A protein surface rich in arginine, lysine and glutamate poses an awkward chemical problem. Its charged groups are well solvated, so a binder must compensate for the water it displaces, by pairing charges, supplying hydrogen bonds or covering the aliphatic stems of the side chains. The site studied here, on an archaeal NUDIX domain-containing protein, was of this kind, with much of it lying on helices.

Target sequence: MKFPTYPIPAVAAVIEEQGQVLLVKRGVEPSKGRWSLPGGKIELGEPFKVALQREIREELQVEIEVQNLYAVKEYIEHDEDGAIKWHYIILDFRCKLLSGPPTASSDALEVTWVRPEDLIEMRLTRTTRELLKDKFPS

The starting design was a 92-residue minibinder: NKKTKRLSMYIDNEGKIQVRSEVDDEKAEKLMDIVLDEVEKIKEDAGIDDDDNYEFIIRVEVDDDGDIEITINLYDDDTDNQIVEQRIYLPN

Co-folded model of the target and the binder:
Amino acid sequence: MKFPTYPIPAVAAVIEEQGQVLLVKRGVEPSKGRWSLPGGKIELGEPFKVALQREIREELQVEIEVQNLYAVKEYIEHDEDGAIKWHYIILDFRCKLLSGPPTASSDALEVTWVRPEDLIEMRLTRTTRELLKDKFPS
Amino acid sequence: NKKTKRLSMYIDNEGKIQVRSEVDDEKAEKLMDIVLDEVEKIKEDAGIDDDDNYEFIIRVEVDDDGDIEITINLYDDDTDNQIVEQRIYLPN
């Protein structure tokens, strides 16, 4: 697997319905097998809202309306020798689901709606865990 | 369907602790102390320290009779493997 040589910009969607948030089980590295917000990398020349809509179509086969920026997160992972393996800058947007139901495909292995109170016991990515604990209880 | 009340904990090698509790604060504090003591024993037995990338995911269930079941799962974050699952039953 080839690791990046520069920080990677990415987008993710916070989709809430009936007090639940939509999460996907990652099918690719980094953090394959962990649950996270759906989303992905921004391609060169691609506006970030367009990137998010594209990623959601690919992963979940649904349309979304991209709303306000929710948070900015950073993911940095080192190897055993201290060299950088991954570096992501992630823009999380609140989104409204415009079609459905979400169906996992492409790089997403599974998709599920999760109540905020159940998040602690899930195998979340660390960035998703940080983002969601304090921002959903209300 | 209130068969059990739950306390959930997450603990990692970076010192992050997250807790959600349906039990009262005094009982929750006692349960967390028990969990933290067991977590340290598991770390010692498994030969891990804070230089290792690990995560603990813990569920504590208290039933109507006051019986307590604690499930402690230890994961190696680098391999995503479950290293340890320990269950502790504390009857009332």

All structures and binding effects described here were computed estimates, and would need to be confirmed by experiment. At each step, a script made substitutions in the best binder so far, called the reference, and the variant was compared with it. The binder faced the target through its strands and loops.

## Step 1: positions 14 and 75

The first variant was E14->D + Y75->I. Loop residue E14 had formed a salt bridge with target R126, while Y75, on strand 4, lay against target R123. Predicted affinity fell, and the starting design remained the reference. I75 still touched R123, but D14 had no steady partner, and binder D12 and N13 also lost R126. The shorter acid may have been unable to reach the arginine.

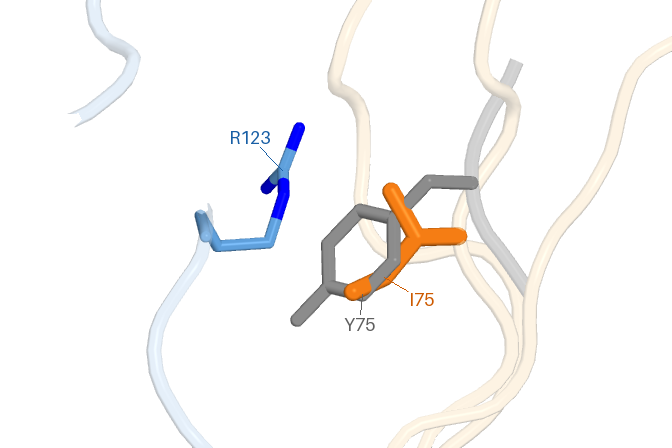
Y75->I beside target R123, with the old side chain in gray, the new one in orange and target residues in blue. Dashes in these pictures mark polar contacts in a single prediction; the text follows the consensus of the predictions, so the two can differ.

## Step 2: positions 6 and 75

R6->L + Y75->L replaced the strand 1 arginine that paired with target E121 and the tyrosine covering target R123. The calculation strongly disfavored the variant and could not place it reliably. Leucine cannot form a salt bridge, a plausible cost at position 6, although either substitution could have been responsible.

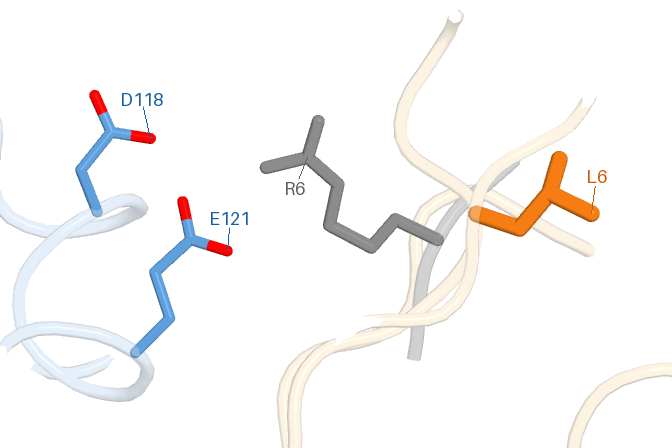
R6->L with target D118 and E121.

## Step 3: positions 6, 10 and 77

In R6->L + Y10->A + D77->A, the old residues had respectively paired with target E121, rested on R129 from strand 1, and bridged R34 and R126 from a loop. Predicted affinity was much lower, with no dependable binding mode. Removing charged partners from separate parts of the site may have been too costly.

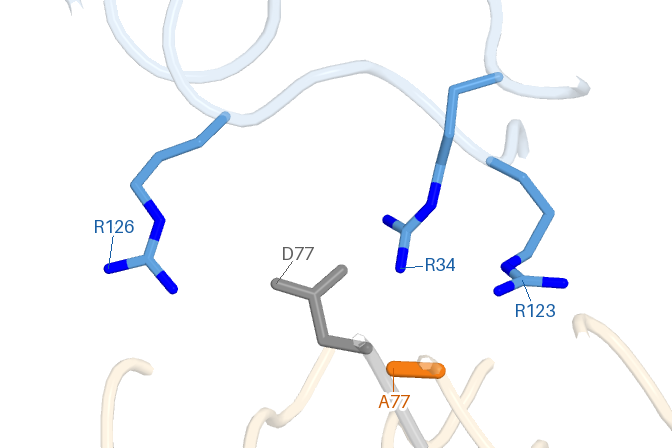
D77->A with target R34, R123 and R126.

## Step 4: positions 10 and 18

Y10->K + Q18->F altered neighbors of target R129; Q18, on strand 2, had also touched target K133. Predicted affinity dropped sharply, and the binder's position was uncertain. A lysine beside R129 could have been repelled, but its effect was not separated from that of the phenylalanine.

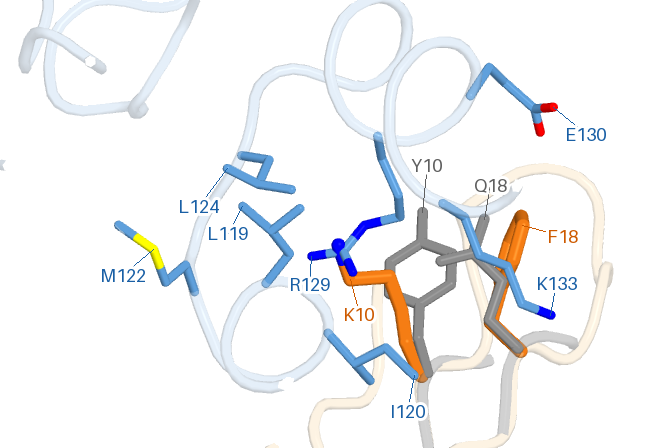
Y10->K + Q18->F superimposed on the reference pose, near target I120, R129, E130 and K133.

## Step 5: positions 75 and 80

Y75 had covered target R123, and D80, on strand 5, had formed salt bridges with target R34 and R123. Y75->K + D80->S was heavily disfavored by the calculation, which gave no trustworthy complex. Adding a cation while removing an anion probably suited this arginine-rich patch poorly.

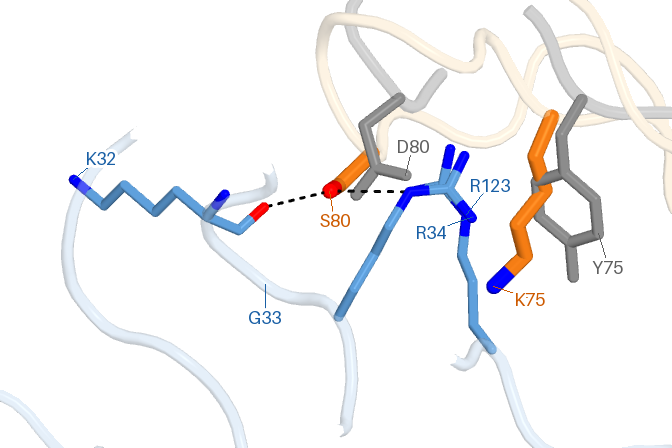
Y75->K + D80->S with target K32, G33, R34 and R123.

## Step 6: positions 16, 18 and 54

Next came K16->R + Q18->H + Y54->I. On strand 2, K16 had paired with target E130 and Q18 had touched R129 and K133; on strand 3, the backbone of Y54 had hydrogen-bonded to target R126. Predicted affinity fell steeply. No reliable pose emerged, and the old contacts did not identify a cause.

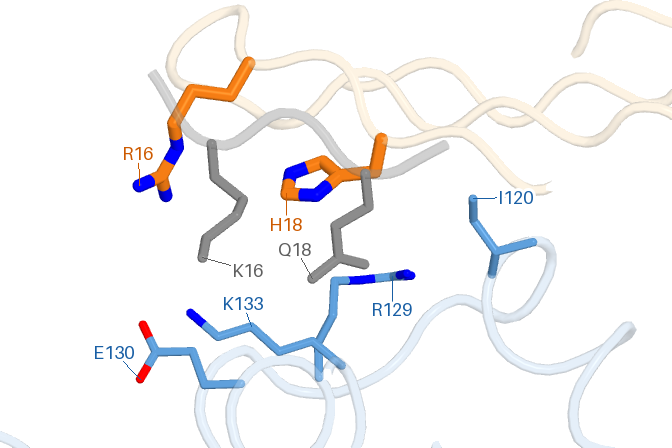
K16->R + Q18->H with target I120, R129, E130 and K133.

## Step 7: positions 12, 18 and 55

D12->N + Q18->P + E55->Q affected the strand 1 acid paired with target R126, the glutamine against R129 and K133, and the strand 3 acid bridging R34, R123 and R126. Predicted affinity was far lower, and the docking was unresolved. Neutralizing both acids may have mattered, as may proline, which lacks the backbone NH used in strand pairing.

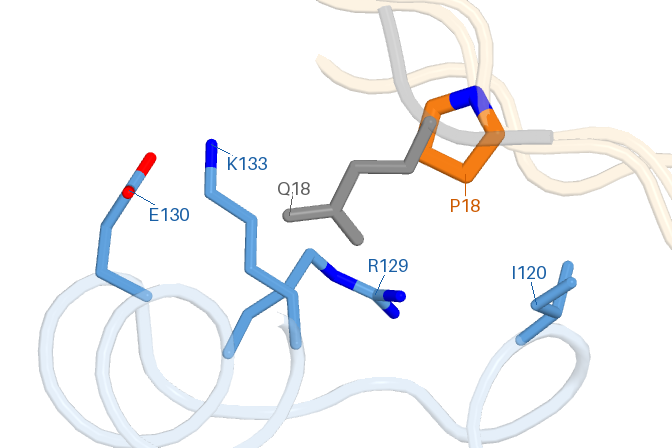
Q18->P with target I120, R129, E130 and K133.

## Step 8: positions 12 and 20

In D12->N + R20->Y, the aspartate had both touched and formed a salt bridge with target R126, while R20, on strand 2, had lain against target E117. Predicted affinity rose, and the variant became the reference. N12 stayed against R126 without the salt bridge, Y20 rested on E117, and binder Q18 exchanged target K133 for I120. The charge at position 12 was apparently dispensable, and a ring may have covered the stem of E117 better than a flexible arginine.

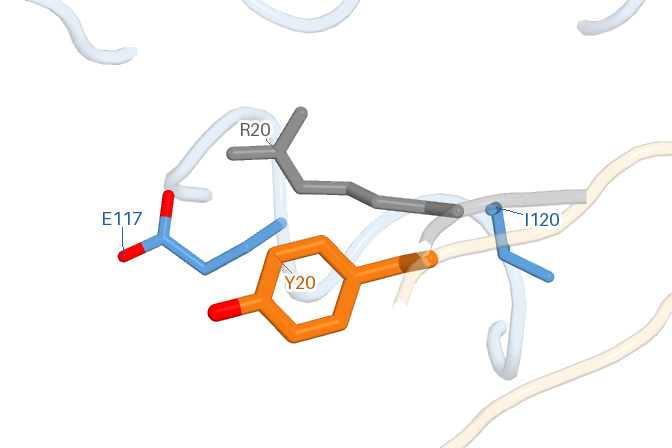
R20->Y with target E117 and I120.

## Step 9: positions 18 and 80

Q18->Y + D80->N followed. Q18 had touched target I120 and hydrogen-bonded to R129, and D80 had paired with target R34 and R123. The calculation favored the variant, so both substitutions were carried forward. Y18 spread across I120, R129 and K133 and hydrogen-bonded to E130. N80 lay against R34 and hydrogen-bonded to R123 and the backbone of target K32. Broad packing with a polar tip plausibly suited position 18, though the gain belonged to the pair.

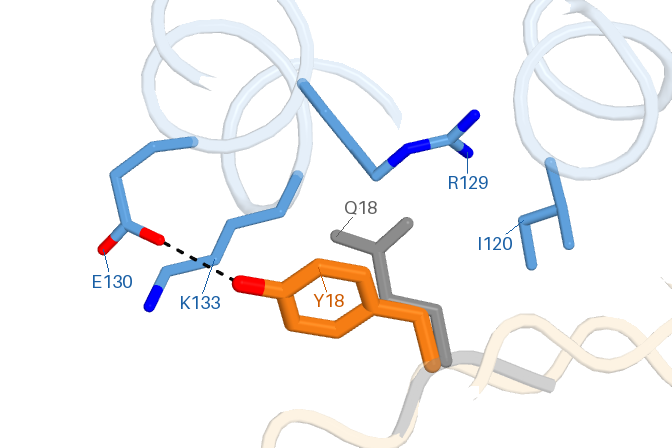
Q18->Y with target I120, R129, E130 and K133.

## Step 10: positions 6 and 75

R6 now bridged target D118 and E121 and hydrogen-bonded to the E117 backbone, while Y75 still covered target R123. With R6->K + Y75->W, predicted affinity was lower, and the reference stood. K6 kept the arginine's partners and W75 stayed on R123, so the contacts did not explain the decline.

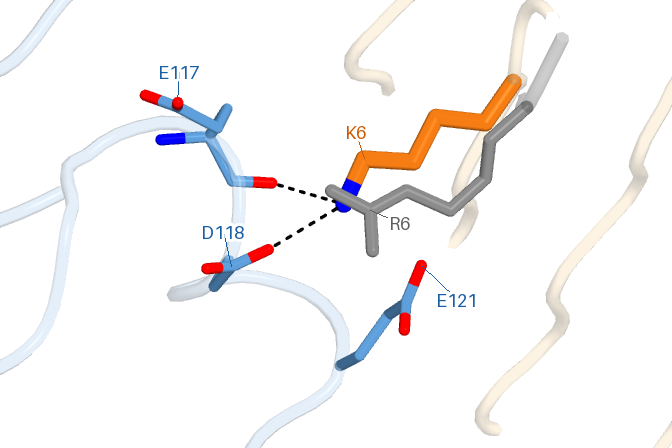
R6->K with target E117, D118 and E121.

## Step 11: positions 6 and 53

R6->K + N53->K exchanged the arginine serving target E117, D118 and E121, together with a loop residue that only grazed target R126. A large fall in predicted affinity resulted. K6 retained its salt bridges but sat near the like charge of target R115, K53 found no steady partner, and binder K16 and Y18 lost their bonds to target E130. Both variants containing K6 had now lost ground, suggesting, without proving, a preference for arginine.

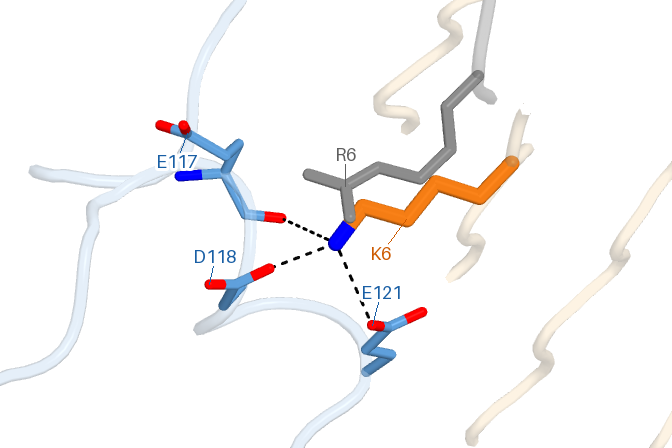
R6->K beside target E117, D118 and E121.

## Step 12: positions 10 and 54

Y10->G + Y54->A removed the ring on target R129 and the side chain of the residue whose backbone bonded to target R126. The calculation strongly disfavored this pair. G10 only brushed target I120, A54 made no lasting contact, and binder N12 and E55 lost R126, with E55 turning to R129. Glycine may have loosened strand 1, and the Y54 ring may have helped position its own backbone.

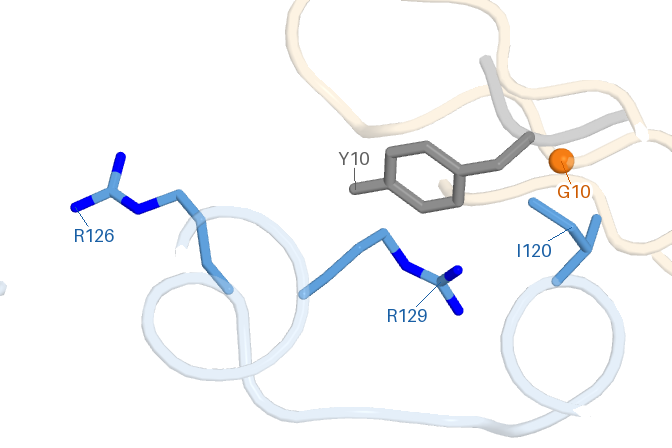
Y10->G with target I120, R126 and R129.

## Step 13: positions 10, 44 and 75

Y10->A + E44->K + Y75->W changed the tyrosines on target R129 and R123, plus a helix 1 residue with no steady target contact. Predicted affinity was higher, and all three substitutions entered the reference. A10 still touched R129, W75 lay on R123, and K44 stayed out of the interface. Binder D77 gained a salt bridge to R123, E55 switched from R126 to R129, and Y18 left target I120. Alanine may have opened room while preserving a contact that glycine lacked. However, A10 and W75 had each appeared in a disfavored variant, so only the combination could be credited.

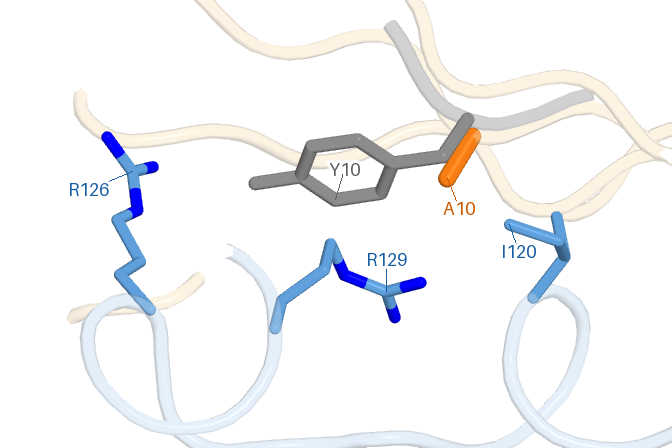
Y10->A with target I120, R126 and R129.

## Step 14: positions 12 and 76

N12 had rested on target R126, whereas D76, on strand 4, scarcely reached target R123. After N12->W + D76->W, predicted affinity was much lower. W12 touched both R126 and R129, W76 remained peripheral, and the backbone bond from binder Y54 to R126 disappeared. The bulky indole at position 12 may have displaced that arginine.

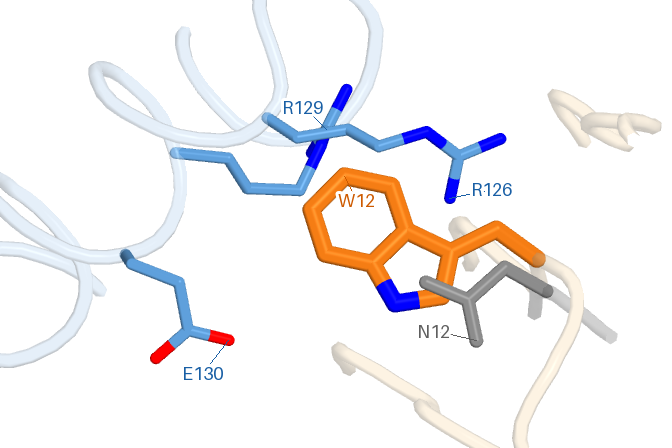
N12->W with target R126, R129 and E130.

## Step 15: positions 18 and 20

Y18->E + Y20->G replaced the strand 2 rings, one spanning target R129, E130 and K133 and the other covering E117. Predicted affinity fell markedly. E18 formed salt bridges with R129 and K133, but G20 hardly reached target I120. Binder N12 and N13 lost R126, R6 lost the E117 backbone, and K16 lay near the like charge of K133. The new ion pairs apparently could not offset the lost aromatic packing and a more flexible strand.

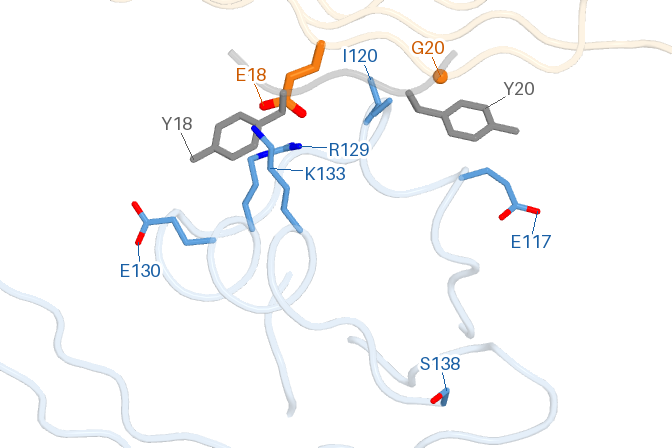
Y18->E + Y20->G with target E117, I120, R129, E130 and K133.

## Step 16: positions 57, 59 and 77

I57 and R59, on strand 3, had both pressed against target E121, with R59 also pairing with it, and D77 had bridged target R34, R123 and R126. I57->L + R59->W + D77->S was strongly disfavored by the calculation and lacked a credible pose. As in step 3, the variant had lost both D77 and an arginine partner of E121, a plausible common cause.

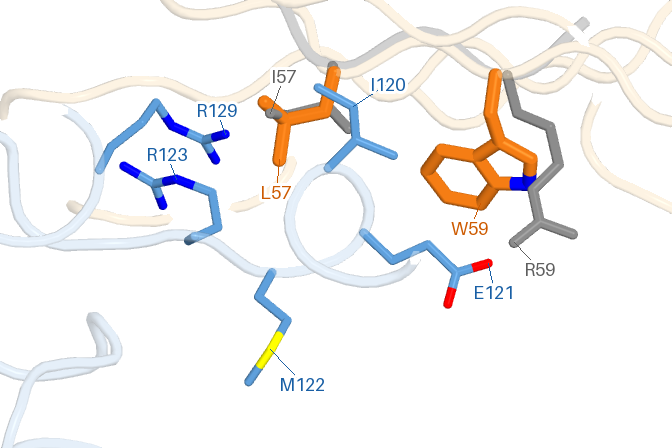
I57->L + R59->W with target I120, E121, M122, R123 and R129.

## Step 17: positions 18, 57 and 80

In Y18->W + I57->V + N80->F, the old residues had respectively spanned target R129, E130 and K133, touched E121, and engaged R34 and R123. Predicted affinity dropped substantially. W18 hydrogen-bonded to target D134 instead of E130, V57 kept E121, and F80 lay on target S31 and R34. Binder N12, N13 and E14 all lost R126, suggesting that the larger rings had shifted the binder.

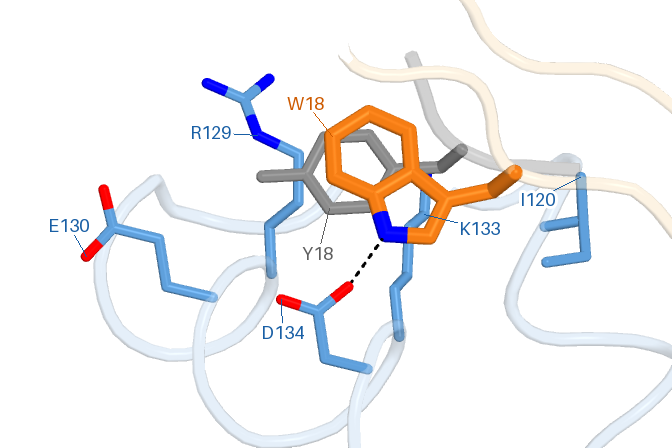
Y18->W with target I120, R129, E130, K133 and D134.

## Step 18: positions 18 and 27

Y18->Q + K27->E restored glutamine in place of the ring against target R129, E130 and K133, and reversed a helix 1 charge with no steady target partner. Predicted affinity was far lower, and the binding mode became uncertain. The result was consistent with a role for Y18, but earlier references had accommodated Q18, and an indirect effect of E27 could not be excluded.

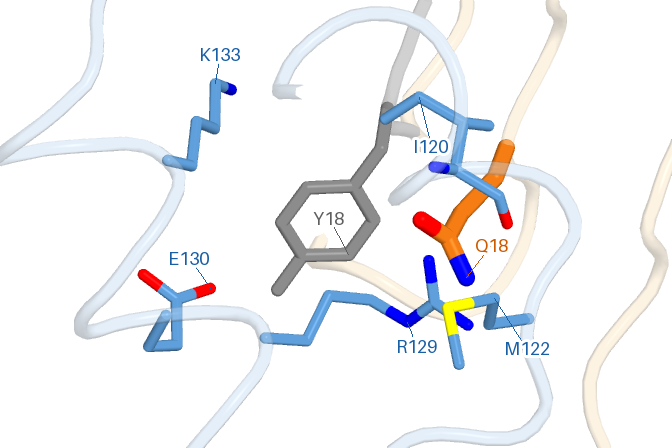
Y18->Q superimposed on the reference pose, near target I120, R129, E130 and K133.

## The resulting binder

The best design came from step 13 and carried Y10->A + D12->N + Q18->Y + R20->Y + E44->K + Y75->W + D80->N. Its predicted affinity was far higher than that of the starting design, and its interface was modelled with confidence.

Final sequence: NKKTKRLSMAINNEGKIYVYSEVDDEKAEKLMDIVLDEVEKIKKDAGIDDDDNYEFIIRVEVDDDGDIEITINLWDDDTNNQIVEQRIYLPN

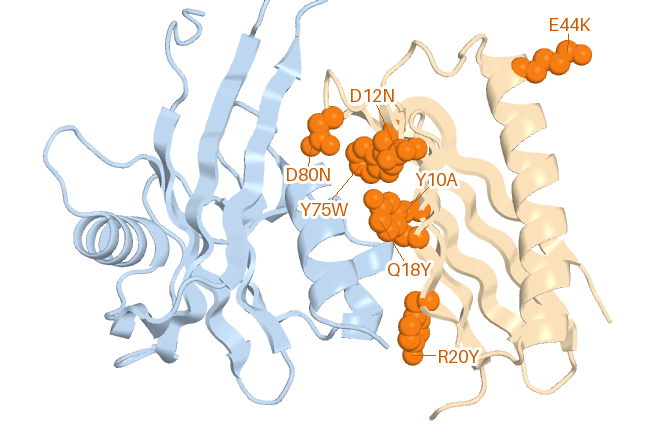
The whole final complex, with the target in pale blue, the binder in pale orange and side chains that differ from the start as orange spheres.

The predictions favored matched charges combined with selective aromatic packing, although no substitution was tested alone. Target D118 and E121 were best served by binder R6, with R59, S8 and I57 also engaging E121. The target's arginines R34, R123, R126 and R129 were met by binder acids E14, E55 and D77, while neutral amides sufficed at positions 12 and 80. Rings were favored as Y18 across target R129, E130 and K133, Y20 on E117 and W75 on R123, alongside a small alanine at position 10 and K16 paired with target E130.

The calculations argued against combinations that removed partners of both E121 and the target's arginines, put lysine at binder positions 6, 10 or 75, introduced glycine or proline into the contacting strands, or placed bulky rings at positions 12 or 80. They generally favored preserving the hold of binder residues 12 to 14 and the Y54 backbone on target R126, which weakened repeatedly in disfavored variants even when new contacts formed elsewhere.